# Varying an antibody against 2-iminobutanoate/2-iminopropanoate deaminase

The target was a bilaterian 2-iminobutanoate/2-iminopropanoate deaminase, an enzyme that hydrolyses reactive intermediates of amino acid metabolism.

Target sequence: MSSLIRKVITAAKNPRPIGPYSHAVLVDRTMYISGQVGLDPSSGKLVPGGVAEEAKQALTNMFEILKAAGCDFTNVVKTTVFLTDMNDFGTVNEVYKQFFKSDFPARSAYQVAALPIGAHVEIEAIAVQGPLTTASL

Starting antibody Fv: VH: EVQLVQSGAEVKKPGASVKVSCKASGYNFRLFIMHWVRQAPGQGLEWIGGIQAYDDFTIYRRKFQGRVTMTADTSTSTVYMELSSLRSEDTAVYYCAREQGLALAYWGQGTLVTVSS VL: DVQVTQSPSSLSASVGDRVTITCRSSQSLSEFSIATALSWYLHKPGKAPQLLIYEISDRASGVPDRFSGSGSGTDFTLTISSLQPEDFATYYCMQLHGNTFTFGQGTKVEIK

Folding the sequences together gives this model.
Amino acid sequence: MSSLIRKVITAAKNPRPIGPYSHAVLVDRTMYISGQVGLDPSSGKLVPGGVAEEAKQALTNMFEILKAAGCDFTNVVKTTVFLTDMNDFGTVNEVYKQFFKSDFPARSAYQVAALPIGAHVEIEAIAVQGPLTTASL
Amino acid sequence: EVQLVQSGAEVKKPGASVKVSCKASGYNFRLFIMHWVRQAPGQGLEWIGGIQAYDDFTIYRRKFQGRVTMTADTSTSTVYMELSSLRSEDTAVYYCAREQGLALAYWGQGTLVTVSS
Amino acid sequence: DVQVTQSPSSLSASVGDRVTITCRSSQSLSEFSIATALSWYLHKPGKAPQLLIYEISDRASGVPDRFSGSGSGTDFTLTISSLQPEDFATYYCMQLHGNTFTFGQGTKVEIK
């Protein structure tokens, strides 16, 4: 039985984790991306302007992780959207559509009691490296 | 911005200890690694180690293992570096630096530590 | 331990010259199981070091475009395309390998 190669993906612009987690882990061609919040990558502080600005920054931070693995948003096949208030879902969804334009990933969305740094949205993802061909139905 | 302000110069005798502080502002103190770097007179830059304040996780260069202790006080956003069993070779300017971009992007002003009899 | 060697140790140049400094590491930046990176710093007496280049070739904010970095594997280069009077300094490369940083010994750039 051949072993699979496990690669740690680190986005240089984002704060480097020194503790027991990674920005992402890539095994074979599948990348598991840690949940992203709307933190300013230089200050680590939550961006101002509400949940829409947080969602935009969270997806911008995720792009740095995707880019580090030679990927973009078209490689994302699954997302999970965590909200502190489900009434924000419509607002977050309008931002989300700016990054995921077609071939939408599978998605779960639900409300949680709290998120890191007082964030109102967190988004995690699974991506698959390399060219993906979308089948027609 | 990011600002790192270090404690003042120190004069110590061989065998003593020194504790240098680095007060940080302008960023989420707990999320970034703070490093310490020194430069002895006529020498190059030398990395000593780093600390992440979130969980007090530390990494020290092997050369300093056993003599250096780094701590963080999140209530004051301050990192400390203590170096014990001082020798004349420990005379140097000591810098704190905050990591970004897998590099040392923001630097304190430096603290001169002089070890002399 | 990672060893990082710069060359030359010092050089003399005139304003307007193209200056090249090299950095060689005992450990490749092509490792995939740990974090690796290479950065360049400028250091003047009495001042804190200043980050010039990170991730081999990316300029830090505010760094003039006359500074460029290149390289791969174990061999890296800092180039100053047209030396200016304010560029008198000692230059250092630094490698991140896993959780540890290692500086090169430095290259002093002096004006003729």
């Amino acid at each position: 039985m051949s072993s699979l190669i496990r690669k740690v993906i680190t986005a240089a612009k984002n704060p480097r984790p020194i503790g027991p987690y990674s920005h992402a882990v890539l095994v074979d061609r599948t990348m598991y991306i840690s949940g992203q919040v709307g933190l300013d990558p230089s200050s680590g502080k939550l961006v101002p302007g509400g949940v829409a600005e947080e969602a935009k920054q969270a997806l911008t931070n995720m792009f740095e992780i995707l880019k580090a693995a030679g990927c973009d948003f078209t490689n994302v096949v699954k997302t999970t959207v965590f909200l502190t208030d489900m009434n924000d879902f419509g607002t977050v969804n309008e931002v989300y559509k700016q990054f995921f334009k077609s071939d939408f990933p599978a998605r779960s969305a639900y409300q949680v009691a709290a998120l890191p740094i007082g964030a109102h949205v967190e988004i995690e993802a699974i991506a698959v490296q390399g060219p993906l061909t979308t089948a027609s139905l | 911005e990011v600002q790192l302000v270090q404690s003042g110069a120190e004069v110590k005798k061989p065998g003593a200890s020194v504790k240098v502080s680095c007060k940080a502002s302008g960023y989420n103190f707990r999320l970034f690694i703070m490093h310490w770097v020194r430069q002895a007179p006529g020498q190059g830059l030398e990395w000593i180690g780093g600390i992440q304040a979130y969980d007090d996780f530390t990494i020290y260069r092997r050369k300093f293992q056993g003599r250096v202790t780094m701590t963080a006080d999140t209530s004051t956003s301050t990192v400390y570096m203590e170096l014990s069993s001082l020798r004349s070779e420990d005379t140097a300017v000591y810098y704190c630096a905050r990591e970004q971009g897998l590099a040392l992007a923001y630097w304190g002003q430096g603290t001169l530590v002089t070890v002399s009899s | 331990d990672v060893q990082v060697t710069q060359s030359p140790s010092s050089l003399s140049a005139s304003v307007g010259d193209r200056v090249t400094i090299t950095c060689r590491s005992s450990q490749s930046l092509s490792e995939f199981s740990i974090a690796t990176a290479l950065s360049w710093y400028l250091h003047k007496p009495g001042k804190a070091p200043q980050l010039l280049i990170y991730e081999i070739s990316d300029r830090a904010s505010g760094v003039p475009d006359r500074f460029s970095g290149s390289g791969s594997g174990t061999d890296f280069t800092l180039t100053i395309s047209s030396l200016q009077p304010e560029d008198f300094a000692t230059y250092y490369c630094m490698q991140l390998h896993g959780n540890t940083f290692t500086f090169g010994q430095g290259t002093k750039v002096e004006i003729k």

The site lay mostly on loops, within target stretches R6–G19 and L39–K45. Numbering is sequential along each chain, with no antibody scheme applied. All structures were predicted and all binding outcomes inferred from them; nothing was measured.

Each candidate was built from and compared with the incumbent, the best design so far.

## Light-chain E55F

Light-chain E55F lowered predicted affinity. The glutamate had rested against target A12. A rigid, nonpolar ring may fit poorly there, but the candidate could not be placed reliably on the target.

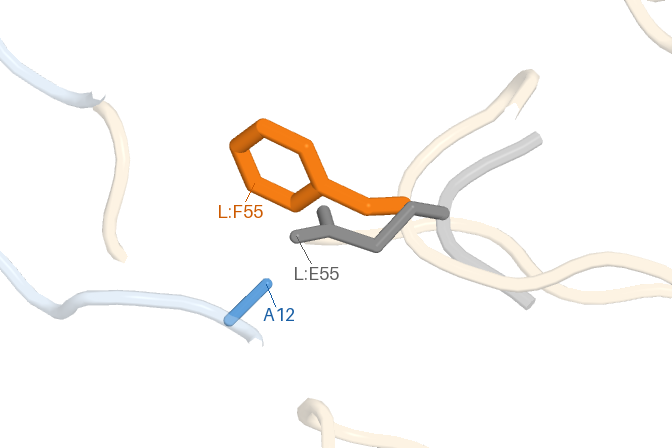
Light-chain E55F beside target A12, with the old side chain gray, the new one orange and the target blue. Here and below, any dashes link polar atoms that lie close in one sampled model; the text goes by what most predictions agree on, which may be fewer bonds.

## Heavy-chain F32R

With heavy-chain F32R, predicted affinity was lower. Phenylalanine had bridged target P15 and the S42–G44 loop, a surface that probably favors a flat ring over a flexible, charged chain. The new binding geometry was uncertain.

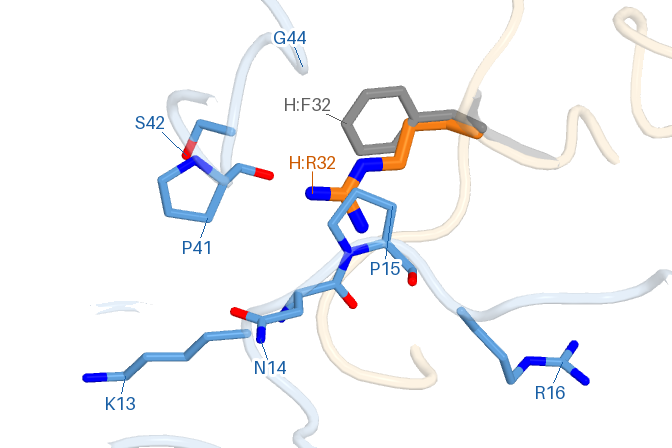
Heavy-chain F32R, overlaid on the earlier design's pose, near target P15, S42 and G44.

## Heavy-chain L31F

Heavy-chain L31F left predicted affinity about the same and was not kept. Leucine had touched target G44, whereas phenylalanine reached target I117, and heavy-chain Q100 lost its hydrogen bond to target S42. Gains and losses may have cancelled.

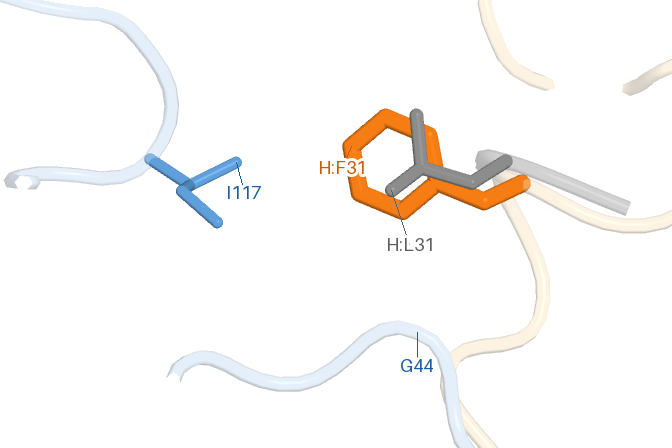
Heavy-chain L31F with target G44 and I117.

## Heavy-chain N28T / light-chain A35Y

Predicted affinity fell with heavy-chain N28T / light-chain A35Y. Asparagine had hydrogen-bonded to the backbone of target S43 and G44, while alanine grazed target T10. Disturbed bonds or crowding by tyrosine could be responsible, but no dependable complex emerged.

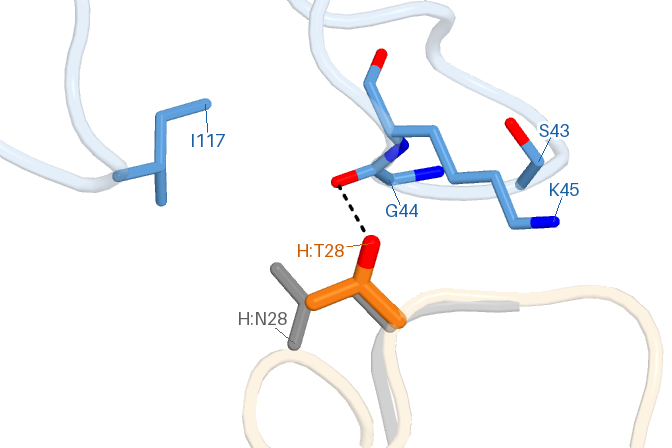
Heavy-chain N28T with target S43, G44 and K45.

## Light-chain F32I/L96I

Light-chain F32I/L96I gave lower predicted affinity. Phenylalanine had lain against target K7, and leucine against target R16. Isoleucine branches nearer the backbone and may follow these long side chains less well, though the model was too uncertain to tell.

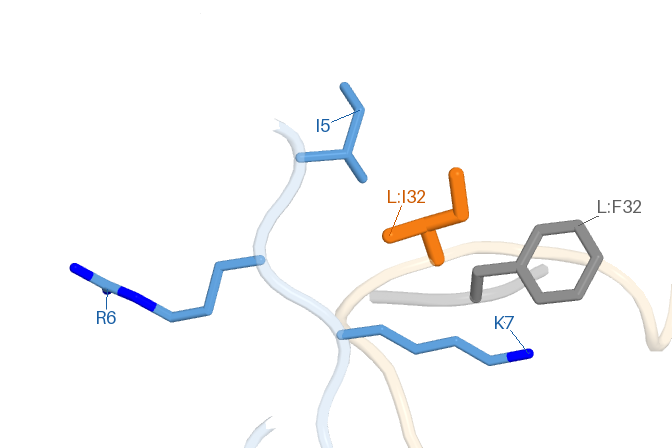
Light-chain F32I with target I5, R6 and K7.

## Heavy-chain G101Y / light-chain I34T

Heavy-chain G101Y / light-chain I34T made predicted affinity much higher, and this candidate became the incumbent. Tyrosine preserved glycine's backbone hydrogen bond with target A12. Threonine brushed target V8, where isoleucine had made no lasting contact, and heavy-chain Q100 gained a hydrogen bond to the target P41 backbone. Replacing flexible glycine may have steadied CDR-H3, but neither mutation was tested alone.

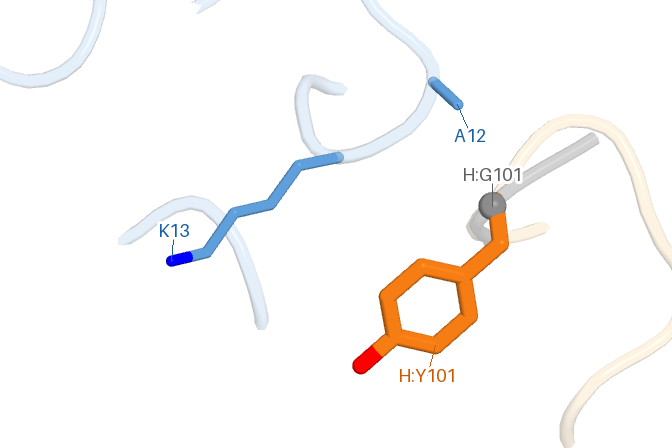
Heavy-chain G101Y with target A12 and K13.

## Heavy-chain Y54L

Predicted affinity rose with heavy-chain Y54L, which was carried forward. Neither side chain at this CDR-H2 position consistently touched the target, so the contacts did not explain the gain.

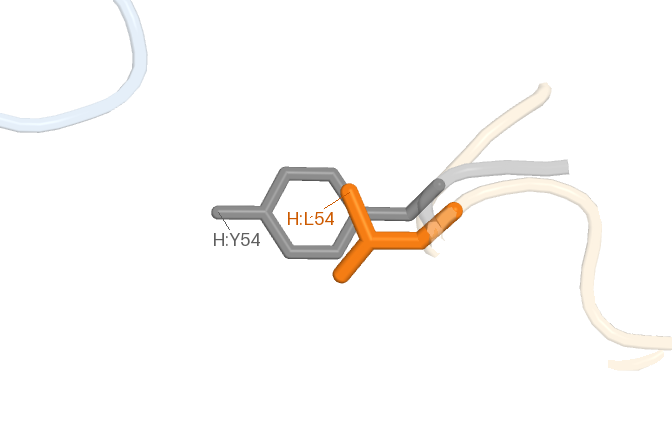
Heavy-chain Y54L, with no target residue near enough to draw.

## Heavy-chain Q52M/F57L

Heavy-chain Q52M/F57L sharply lowered predicted affinity. Both replacements still met target I18, but glutamine's hydrogen bonds to the backbone of target R16 and I18 disappeared, as did phenylalanine's contact with target G19. Simply surrounding I18 with nonpolar groups appeared insufficient.

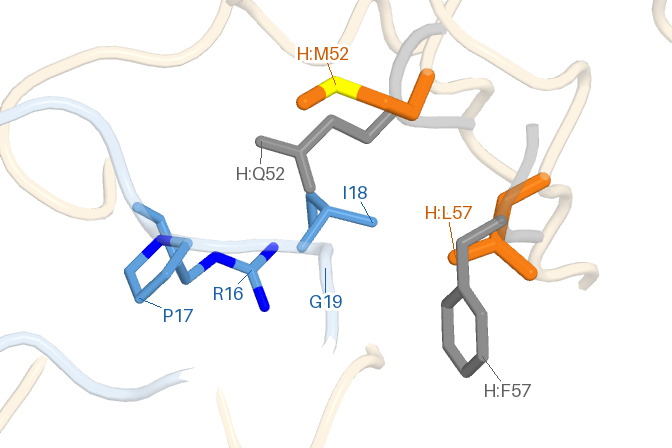
Heavy-chain Q52M/F57L with target R16 through G19.

## Heavy-chain Q52W

Predicted affinity was far lower with heavy-chain Q52W. Tryptophan touched target I18 without glutamine's hydrogen bonds, and heavy-chain I33 and F57 lost contact with that residue, although heavy-chain L54 gained it. The bulky ring probably disrupted the fit around I18.

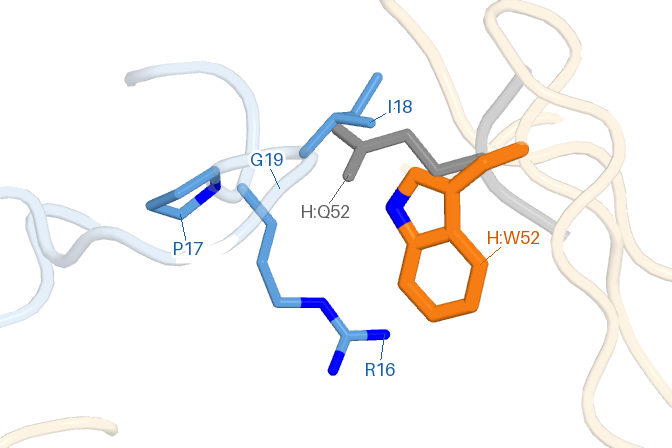
Heavy-chain Q52W with target R16 through G19.

## Heavy-chain E99W

Heavy-chain E99W brought a large drop in predicted affinity. Glutamate had formed a salt bridge with target R16, which neutral tryptophan cannot do. Lost charge pairing and added bulk were plausible causes, though no trustworthy structure was available.

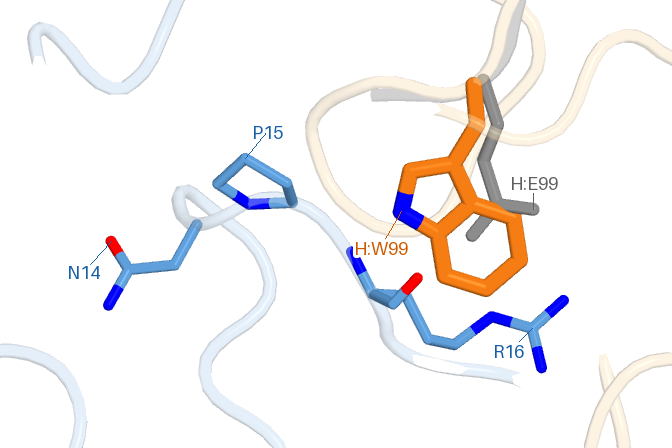
Heavy-chain E99W, overlaid on the earlier design's pose, near target N14, P15 and R16.

## Heavy-chain F32R, revisited

On the updated incumbent, heavy-chain F32R made predicted affinity much lower. Arginine still touched target P15 and hydrogen-bonded to the backbone of target K13 and P41, but gave up the ring's contacts with S42–G44. Heavy-chain Y27, R98 and Q100 also lost interactions with that loop. The new hydrogen bonds apparently could not compensate.

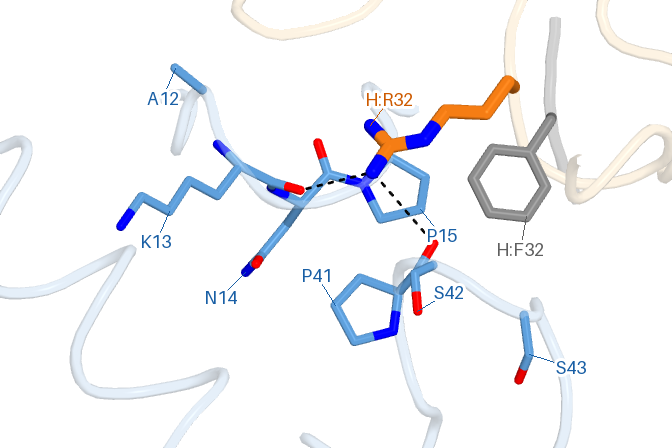
Heavy-chain F32R with target K13, P15, P41 and S42.

## Heavy-chain Y101I/L102D

Predicted affinity fell steeply with heavy-chain Y101I/L102D. Tyrosine had engaged target A12 and K13, while leucine nestled among target T10, A12 and R16. Burying aspartate's charge there could be costly, but the complex was unreliable and the mutations were not separated.

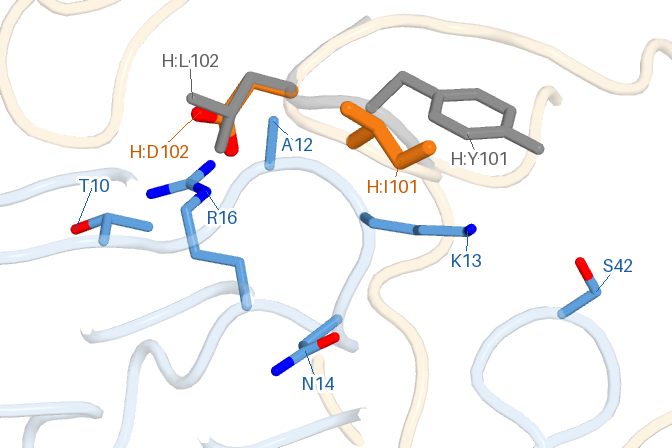
Heavy-chain Y101I/L102D, overlaid on the earlier design's pose, near target T10, A12, K13 and R16.

## Heavy-chain Y27E/Y101L

The heavy-chain Y27E/Y101L candidate had lower predicted affinity. Glutamate stayed against target S43 and added a salt bridge to target K45. Leucine retained contact with target K13 but lost the backbone bond to A12, while heavy-chain F32 and Q100 lost interactions with target S42. A new salt bridge thus did not guarantee a net gain.

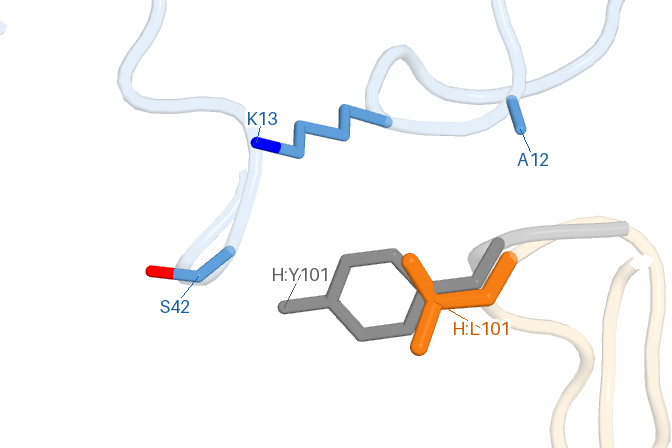
Heavy-chain Y101L with target A12, K13 and S42.

## Heavy-chain Y27F/D55E

Heavy-chain Y27F/D55E raised predicted affinity, and both mutations entered the incumbent. Phenylalanine kept tyrosine's contact with target S43. Aspartate had touched target P20, whereas the longer glutamate reached I18 and G19.

The backbones of light-chain F32 and G98 gained hydrogen bonds to target V8 and R16, respectively, while heavy-chain Q52 lost its bonds to the target backbone. The benefit may have reflected this wider adjustment and could not be assigned to either mutation.

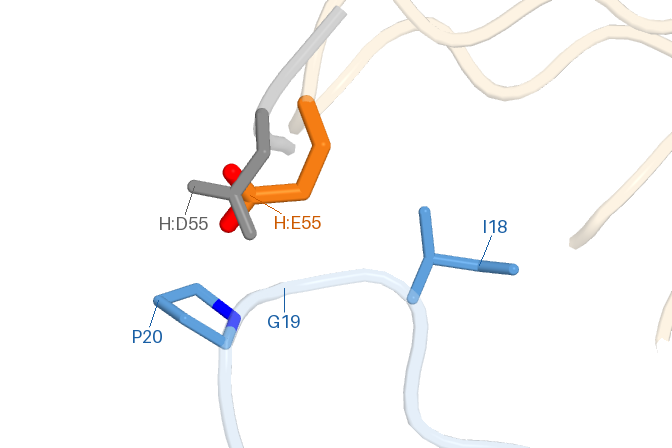
Heavy-chain D55E with target I18, G19 and P20.

## Heavy-chain F57S/Y101R

Predicted affinity was essentially unchanged by heavy-chain F57S/Y101R, so the incumbent stayed. Serine still touched target I18, and arginine met target K13 without the backbone bond to A12. Heavy-chain Q52 recovered its hydrogen bonds, perhaps offsetting this and other losses.

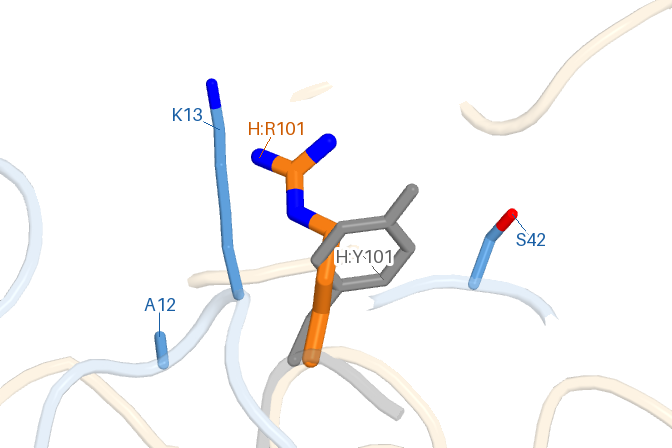
Heavy-chain Y101R with target A12, K13 and S42.

## Heavy-chain L31V / light-chain E55Y

Heavy-chain L31V / light-chain E55Y lowered predicted affinity. The shorter valine retained target L39 and G44 but no longer reached P15, while tyrosine, like glutamate, lay against target A12. Heavy-chain E55 also lost contact with target I18 and G19. Either mutation could have been responsible.

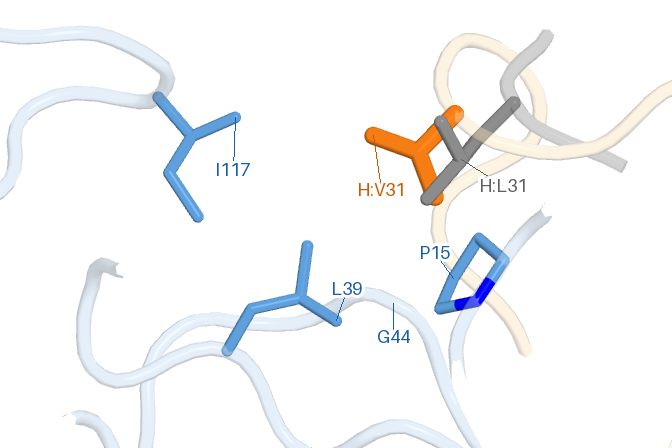
Heavy-chain L31V with target P15, L39 and G44.

## The resulting design

The best design combined heavy-chain Y27F/Y54L/D55E/G101Y with light-chain I34T. Its interface was modelled with confidence, and its predicted affinity was much higher than the starting antibody's.

Final sequence: VH: EVQLVQSGAEVKKPGASVKVSCKASGFNFRLFIMHWVRQAPGQGLEWIGGIQALEDFTIYRRKFQGRVTMTADTSTSTVYMELSSLRSEDTAVYYCAREQYLALAYWGQGTLVTVSS VL: DVQVTQSPSSLSASVGDRVTITCRSSQSLSEFSTATALSWYLHKPGKAPQLLIYEISDRASGVPDRFSGSGSGTDFTLTISSLQPEDFATYYCMQLHGNTFTFGQGTKVEIK

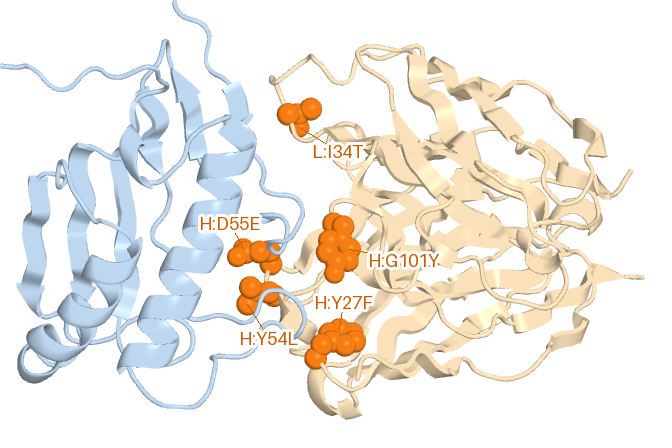
The whole final complex, with the target pale blue, the antibody pale orange and side chains that differ from the start as orange spheres.

## What this target wants from a binder

Across target P15 and the P41–G44 loop, the predictions favored an aromatic heavy-chain F32, flanked by nonpolar F27 and L31, with heavy-chain N28, R98 and Q100 supplying hydrogen bonds. At target R16 they favored an acidic partner, heavy-chain E99, with hydrophobic heavy-chain L102 and light-chain L96 alongside. Light-chain F32 provided a ring against target K7.

Target I18 sat among heavy-chain I33, Q52, E55 and F57. Glutamine was preferred at 52 even though its hydrogen bonds were dispensable, suggesting that fit mattered. Beside target A12 and K13, the best design carried tyrosine at heavy-chain 101, although arginine paired with F57S did about as well.

The predictions argued against arginine at heavy-chain 32, tryptophan at heavy-chain 52 or 99, and phenylalanine at light-chain 55. Paired mutations also suggested avoiding an acid at heavy-chain 102, and being wary of new polar contacts that come at the expense of the existing fit.